Engineer: The target is a tetratricopeptide repeat protein from Burkholderiales: MPTHWPAAQAGDHAGALRDAEALTRAHPTRSAGDWFNLGFLLEAAGRLADAEPAFRRALELDPKLDRAWYGLGLTLIRLHRFDDAVVALRRNTELQPMSPYGWYQLARVHMDRHEPDETLRIIRHLKGFEPKVAAQLERETGLQA

The starting minibinder is: MLSKDLKIVLKIAKEELEEGFKSGNDFMIEMIISEFNSFIENLSKKDKKELAKEFKKIVKELS

Co-folded model of the target and the binder:
Amino acid sequence: MPTHWPAAQAGDHAGALRDAEALTRAHPTRSAGDWFNLGFLLEAAGRLADAEPAFRRALELDPKLDRAWYGLGLTLIRLHRFDDAVVALRRNTELQPMSPYGWYQLARVHMDRHEPDETLRIIRHLKGFEPKVAAQLERETGLQA
Amino acid sequence: MLSKDLKIVLKIAKEELEEGFKSGNDFMIEMIISEFNSFIENLSKKDKKELAKEFKKIVKELS
Repeated sequence: MPTHWPAAQAGDHAGALRDAEALTRAHPTRSAGDWFNLGFLLEAAGRLADAEPAFRRALELDPKLDRAWYGLGLTLIRLHRFDDAVVALRRNTELQPMSPYGWYQLARVHMDRHEPDETLRIIRHLKGFEPKVAAQLERETGLQA
Repeated sequence: MLSKDLKIVLKIAKEELEEGFKSGNDFMIEMIISEFNSFIENLSKKDKKELAKEFKKIVKELS
């Protein structure tokens, strides 16, 4: 993902994690945090199809787990499911409105959806509390808010 | 001391940090650090301490 995040691809890392479903099936007390950590590992290793359900299970247990919404958003971006990524990232920004990371990703996804007016609204918003991130987005997108 | 899965997380984080430092992209580096900190938050106190120590070492070596 050269435009958002240069993450490791599915190659040898995927084999090292083994069967993620087997790792989760036998654990009787998995918390939302445990499911989040599994999703994080799978997404980092490029096992995106396995990462998504792990994050969603975390969110079933704790719908206010902002980092799981963020991880789900990144997974969906890498799967090129931009409509679904917007939904996940909006939840993250609602839960963490003063954090720049969800806003940054949401602004980028709106560009992937050919929605530069939405990206401009986010850039203007960020200028109020994260002006360096707003400037970064202006440089990356070519937009001026 | 660290499990195989935790060593993989460190390796991937290091690869991402290498790209961030090569490109001079400070925000990318900040995002990688924030994401790593989110991961370790739910680990045991021992694993969190160990992983945080190793991660700081990596950041220092690359910066």

Analyst: All structures and outcomes here are predicted rather than measured, and real binding may differ.

Engineer: Assess whether I8F/F27L/S34F in the binder damages binding.

Analyst: It doesn't; predicted binding improves, making this the incumbent. Binder F8 keeps the target's A16, loses L17 and adds H13, L41, A44 and A45, a largely nonpolar patch that plausibly suits a ring. Binder L27 trades target P100 for Q136, while F34 reaches target Y70 as well as Y101. No substitution can be credited alone.

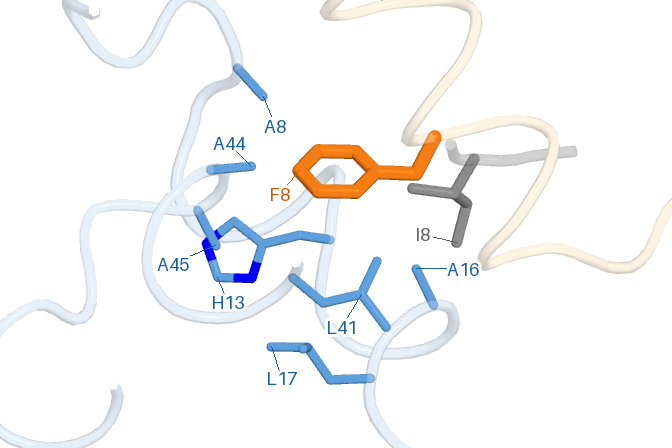
I8F near target H13, L41, A44 and A45, with the old side chain gray, the new orange and target residues blue. In every panel, a dashed line is a polar contact in that particular model; a bond that most other predictions lack is treated as absent in the text.

Engineer: Does F8S/E41R reduce the binder's affinity?

Analyst: Yes, predicted affinity falls sharply. Serine gives up the ring's whole patch, instead touching target D12 and hydrogen-bonding to its backbone. Binder R41 puts a positive charge beside target R67, where glutamate offered a negative one. Lost packing and repulsion may both contribute.

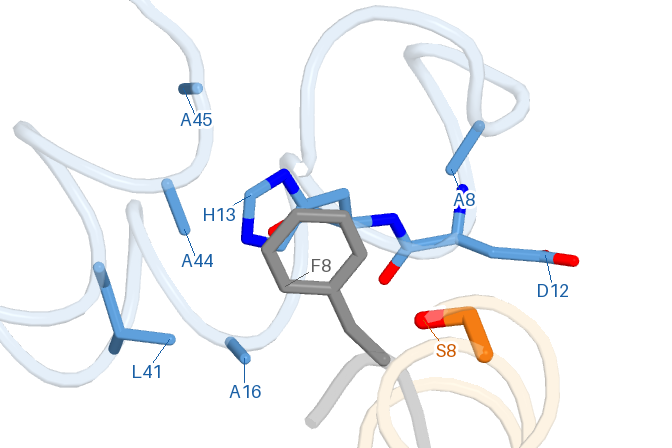
F8S with target D12, H13, L41 and A44.

Engineer: Is E30D/F34L an improvement over the incumbent?

Analyst: No, it's a large predicted step backward, with no reliable bound arrangement. In the incumbent, E30 and F34 both lie against target Y101, and F34 also meets Y70. Shorter side chains might cover these tyrosines poorly, but that is conjecture.

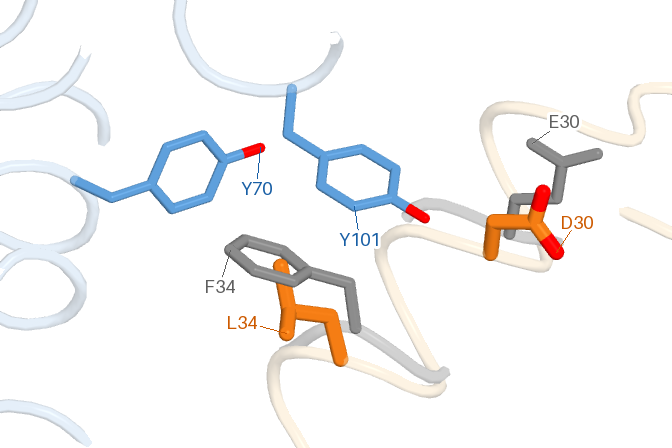
E30D/F34L beside target Y70 and Y101.

Engineer: Does E30Y/F39L/L43N disrupt association with the target?

Analyst: Yes, modelled association is severely disrupted, and the binder cannot be placed confidently. Its F39 ring, which rests on target N37, F40 and L41, may be the costliest loss. However, the variant also alters E30, against target Y101, and L43, which grazes target N37.

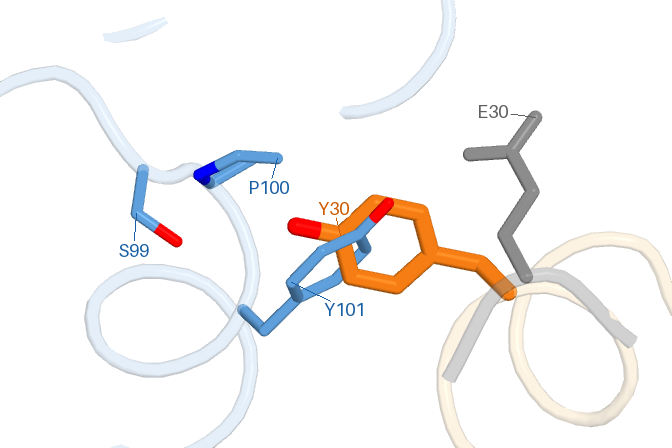
E30Y laid onto the incumbent's pose, near target S99, P100 and Y101.

Engineer: Would L27K/F39Y/E41Q be considered affinity-maturing?

Analyst: No, it greatly erodes expected affinity and leaves no dependable pose. Lysine brings charge where leucine nestles among target Y101, Y104, V133 and Q136. Tyrosine adds a hydroxyl to the ring facing target F40, and glutamine removes the negative charge beside target R67. Any of these could hurt.

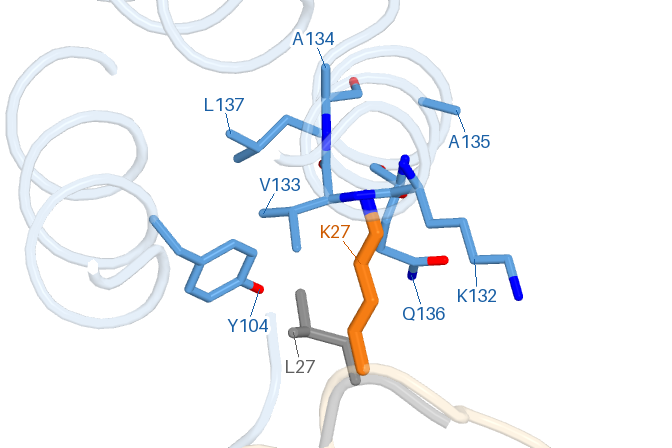
L27K laid onto the incumbent's pose, near target Y104, K132, V133 and Q136.

Engineer: Characterise the binding outcome of L27E/F34D.

Analyst: Predicted binding is heavily impaired, and the binder's placement is uncertain. Two hydrophobic side chains that together cover target Y70, Y101, Y104 and V133 become carboxylates, which are probably costly to pull out of water onto that surface.

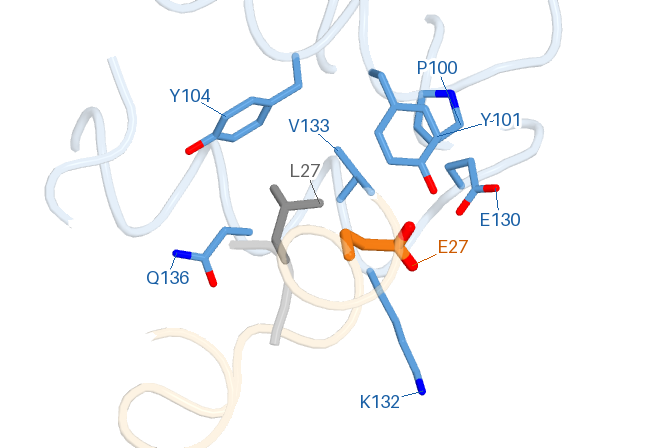
L27E with target Y101, Y104, V133 and Q136.

Engineer: Assess whether K4P/E16K damages binding.

Analyst: It doesn't; computed binding improves, and this becomes the incumbent. Binder position 4 shifts from target G15 to A16, and proline is often tolerated near a helix's start. Position 16 loses its faint touch on target H4 and W5. These small contact changes don't explain the gain.

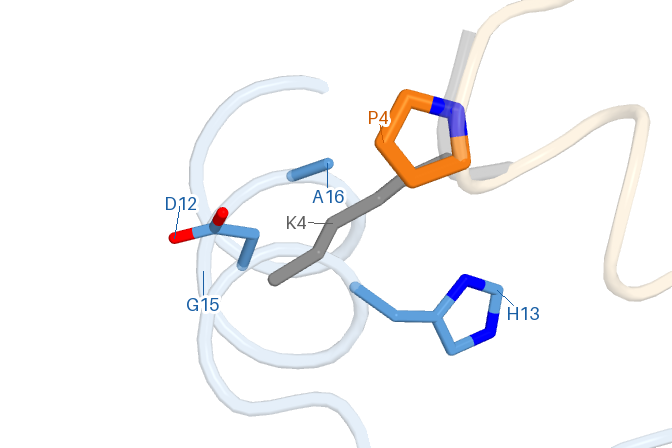
K4P near target G15 and A16.

Engineer: Does F8Q/V9F/K11L reduce affinity?

Analyst: Yes, it greatly reduces predicted affinity. Binder Q8 hydrogen-bonds to target H13 and meets L17, but abandons A44 and A45. Binder F9 adds target L41 to its F40 contact, and L11 only brushes target H13. Those additions apparently cannot offset the losses, which include binder N42's hydrogen bond to target D34.

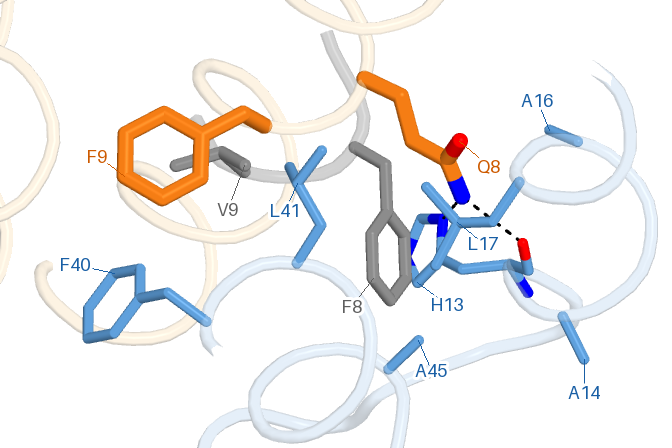
F8Q/V9F with target H13, L17, F40 and L41.

Engineer: Is E19D/L27R an improvement over the incumbent?

Analyst: No, it's predicted to be a long step backward. Binder position 19 has no stable contact either way, so suspicion falls on R27. It hydrogen-bonds to target Q136 but loses Y101 and V133, suggesting that a polar bond is a poor exchange for nonpolar packing here.

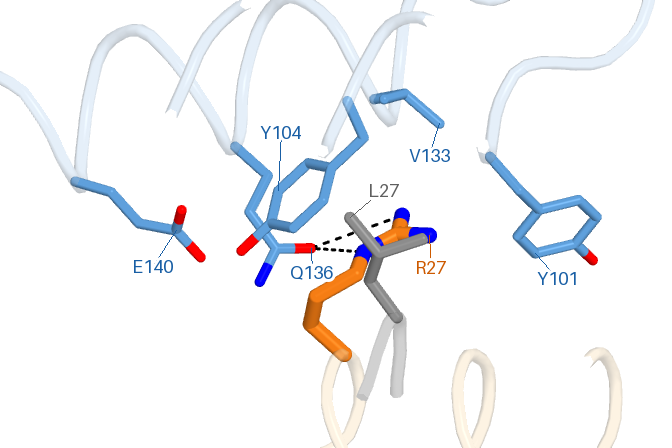
L27R with target Y101, Y104, V133 and Q136.

Engineer: Does E30M/F34T disrupt association?

Analyst: No, modelled association is essentially unaffected, and the incumbent stays. Both new side chains still meet target Y101, although threonine loses Y70. New contacts may compensate: binder N25 hydrogen-bonds to target Q136, and binder M28 touches target P6. In this combination, position 34 manages without a ring.

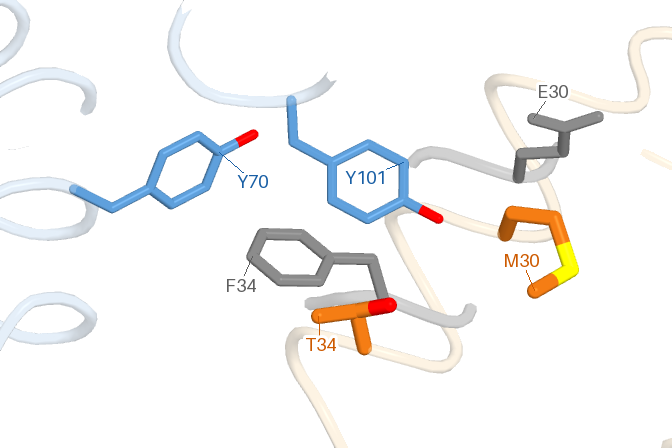
E30M/F34T beside target Y70 and Y101.

Engineer: Would F8W/F39E count as affinity-maturing?

Analyst: No, it erodes predicted affinity. Tryptophan keeps target H13 and A44 and hydrogen-bonds to the A44 backbone, but loses A45. Binder E39 keeps target F40, loses N37 and L41, and sits near the like-charged E43. The glutamate seems the likelier culprit, though neither substitution is isolated.

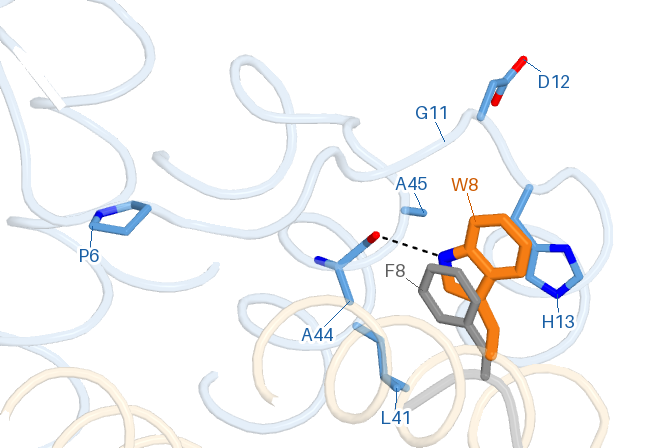
F8W with target H13, A44 and A45.

Engineer: Characterise the binding outcome of L6Q/I32T.

Analyst: Predicted binding is improved, and this variant becomes the incumbent. Neither position contacts the target consistently, before or after becoming polar. Elsewhere, binder E35 gains contact with target F40, so the effect may be indirect, but the contacts offer no firm explanation.

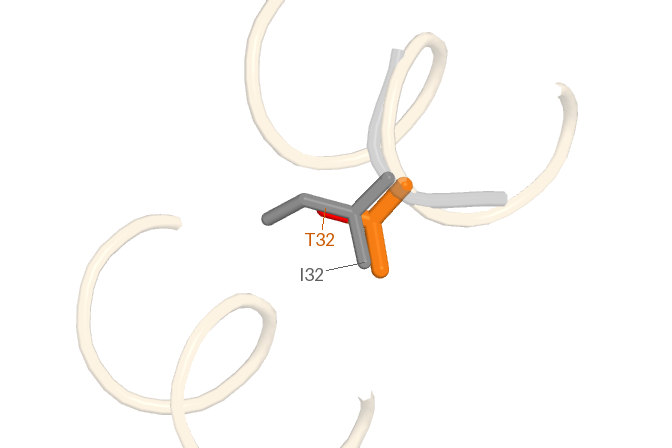
I32T, with no target residue close enough to draw.

Engineer: Assess whether F34K/F39L damages binding.

Analyst: It does; computed binding suffers badly, with no trustworthy pose. The binder loses one ring against target Y70 and Y101 and another against N37, F40 and L41. Lysine may suit the tyrosines poorly, and leucine, although hydrophobic, may not match phenylalanine's broad face.

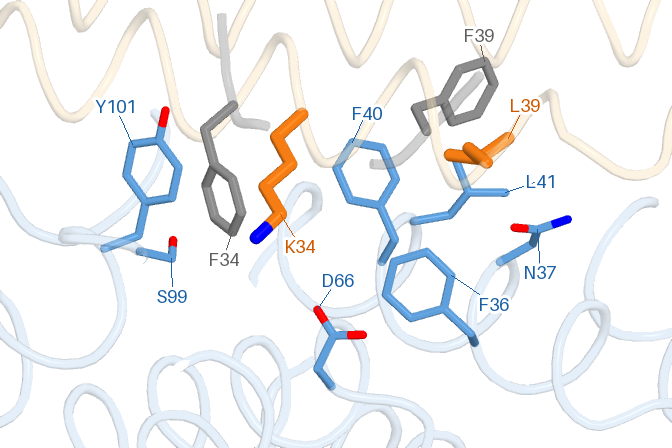
F34K/F39L with target N37, F40, L41 and Y101.

Engineer: Does M31E/S38D/N42S reduce affinity?

Analyst: Yes, expected affinity drops steeply. Binder E31 hydrogen-bonds to target Y70 but loses methionine's contact with Y104. Binder D38 keeps target R67, loses F36 and approaches the negative D66. Binder S42 hydrogen-bonds to target N37 instead of D34. Lost packing and repulsion plausibly outweigh the new bonds.

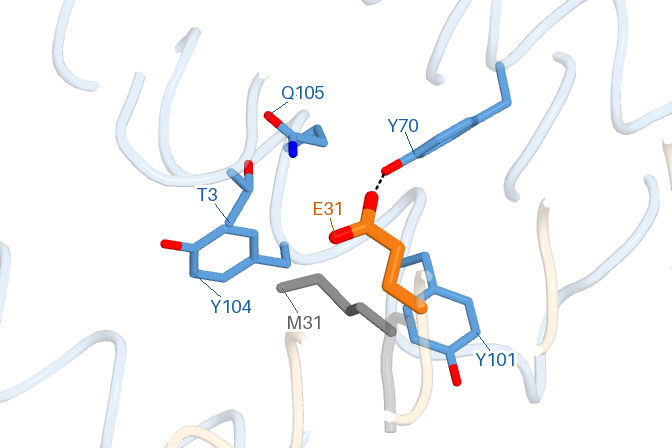
M31E with target Y70, Y101 and Y104.

Engineer: Is N25L/E30M/F34V an improvement over the incumbent?

Analyst: No, it's a major predicted setback, leaving the binder's position unresolved. This is surprising, since valine resembles threonine in shape and E30M/F34T is tolerated against target Y101. The missing hydroxyl could matter, as could losing binder N25, which skims target Q136 in the incumbent and hydrogen-bonds to it in that earlier variant.

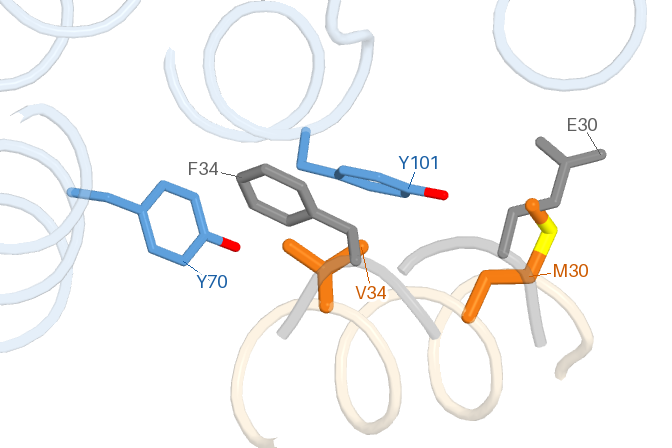
E30M/F34V beside target Y70 and Y101.

Engineer: Does L51M/A52S disrupt association?

Analyst: No, predicted association is about the same, so the incumbent remains. Both positions lie in the binder's third helix, without lasting target contacts before or after. Binder I12 loses touch with target A44, at little apparent cost.

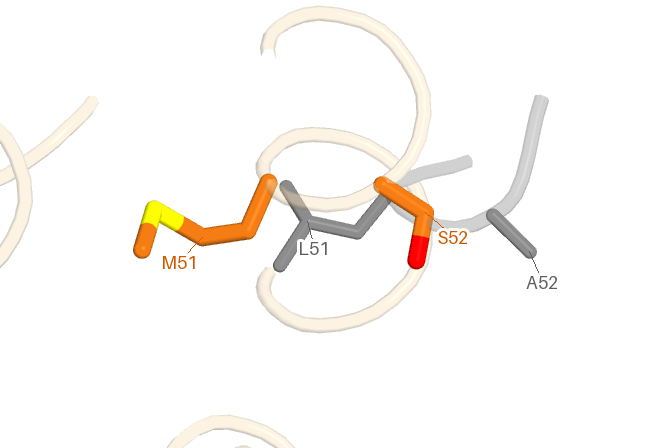
L51M/A52S, with no target residue near enough to show.

Engineer: Would F8Q/M31A be considered affinity-maturing?

Analyst: No, it severely erodes modelled affinity. Glutamine leaves target A44 and A45 and merely grazes H13, while alanine keeps target Y101 but no longer reaches Y104. Packing thins at two separate patches, and a new hydrogen bond from binder N42 to target R67 apparently cannot compensate.

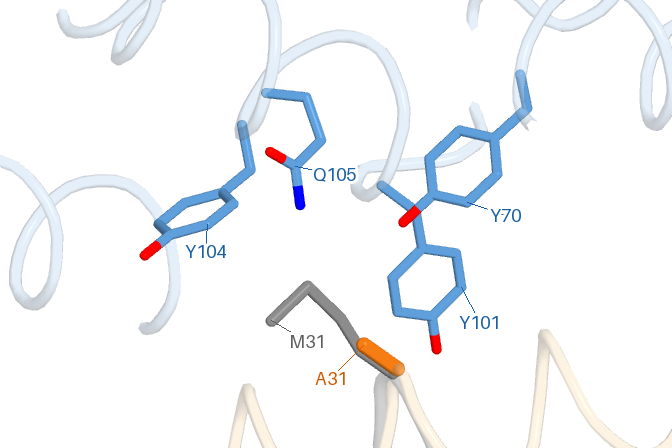
M31A with target Y101 and Y104.

Engineer: Characterise the binding outcome of E30S/M31I.

Analyst: Predicted binding is roughly unchanged, and the incumbent stands. Serine still meets target Y101, and isoleucine preserves methionine's contacts with target Y101 and Y104. This suggests that binder position 31 needs nonpolar bulk more than methionine specifically.

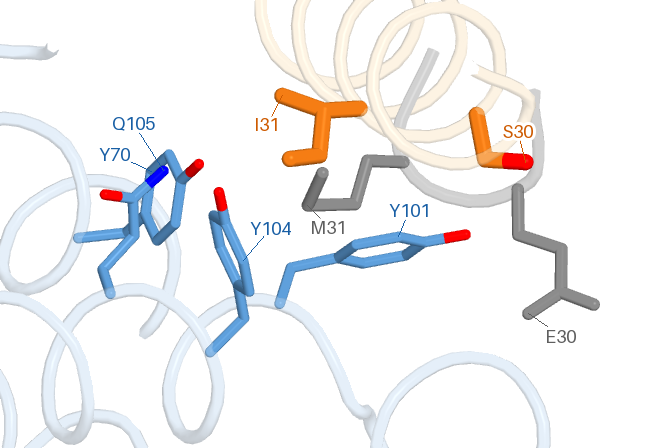
E30S/M31I with target Y101 and Y104.

Engineer: Which design is best overall?

Analyst: The one carrying K4P/L6Q/I8F/E16K/F27L/I32T/S34F, which has a confidently modelled interface and is predicted to bind far better than the start: MLSPDQKFVLKIAKEKLEEGFKSGNDLMIEMTIFEFNSFIENLSKKDKKELAKEFKKIVKELS

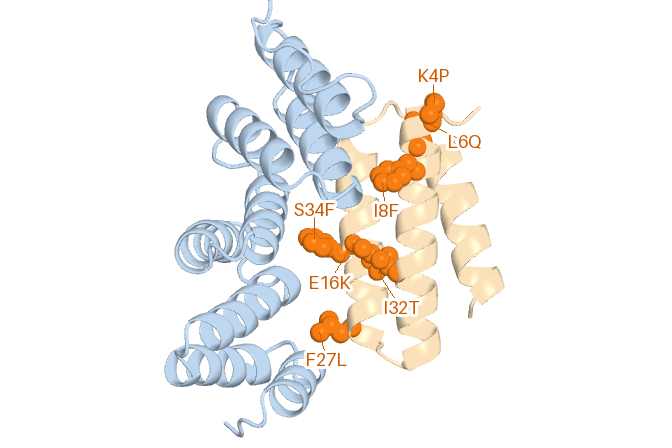
The final complex, with the target pale blue, the binder pale orange and side chains changed from the start as orange spheres.

Engineer: What does this target want from a binder?

Analyst: The predictions favor hydrophobic coverage of two patches, though grouped substitutions make each position's role an inference. On one, they favor phenylalanine at binder position 8, against target A44 and A45, and at 39, against target N37, F40 and L41. On the other, they favor leucine at 27 and methionine or isoleucine at 31, both against target Y101 and Y104. Binder F34 extends that coverage to target Y70, although threonine is tolerated alongside M30, and position 30 can also take serine alongside I31.

Around these, the favored design keeps binder E35 hydrogen-bonded to target Y70, N42 hydrogen-bonded to target D34, and S38 and E41 against target R67. The predictions disfavor variants with serine or glutamine at binder position 8, charge at 27, 31 or 34, alanine at 31, or leucine, tyrosine or glutamate at 39. They also argue against placing like charges beside target E43, D66 or R67, and against trading nonpolar packing for an extra hydrogen bond.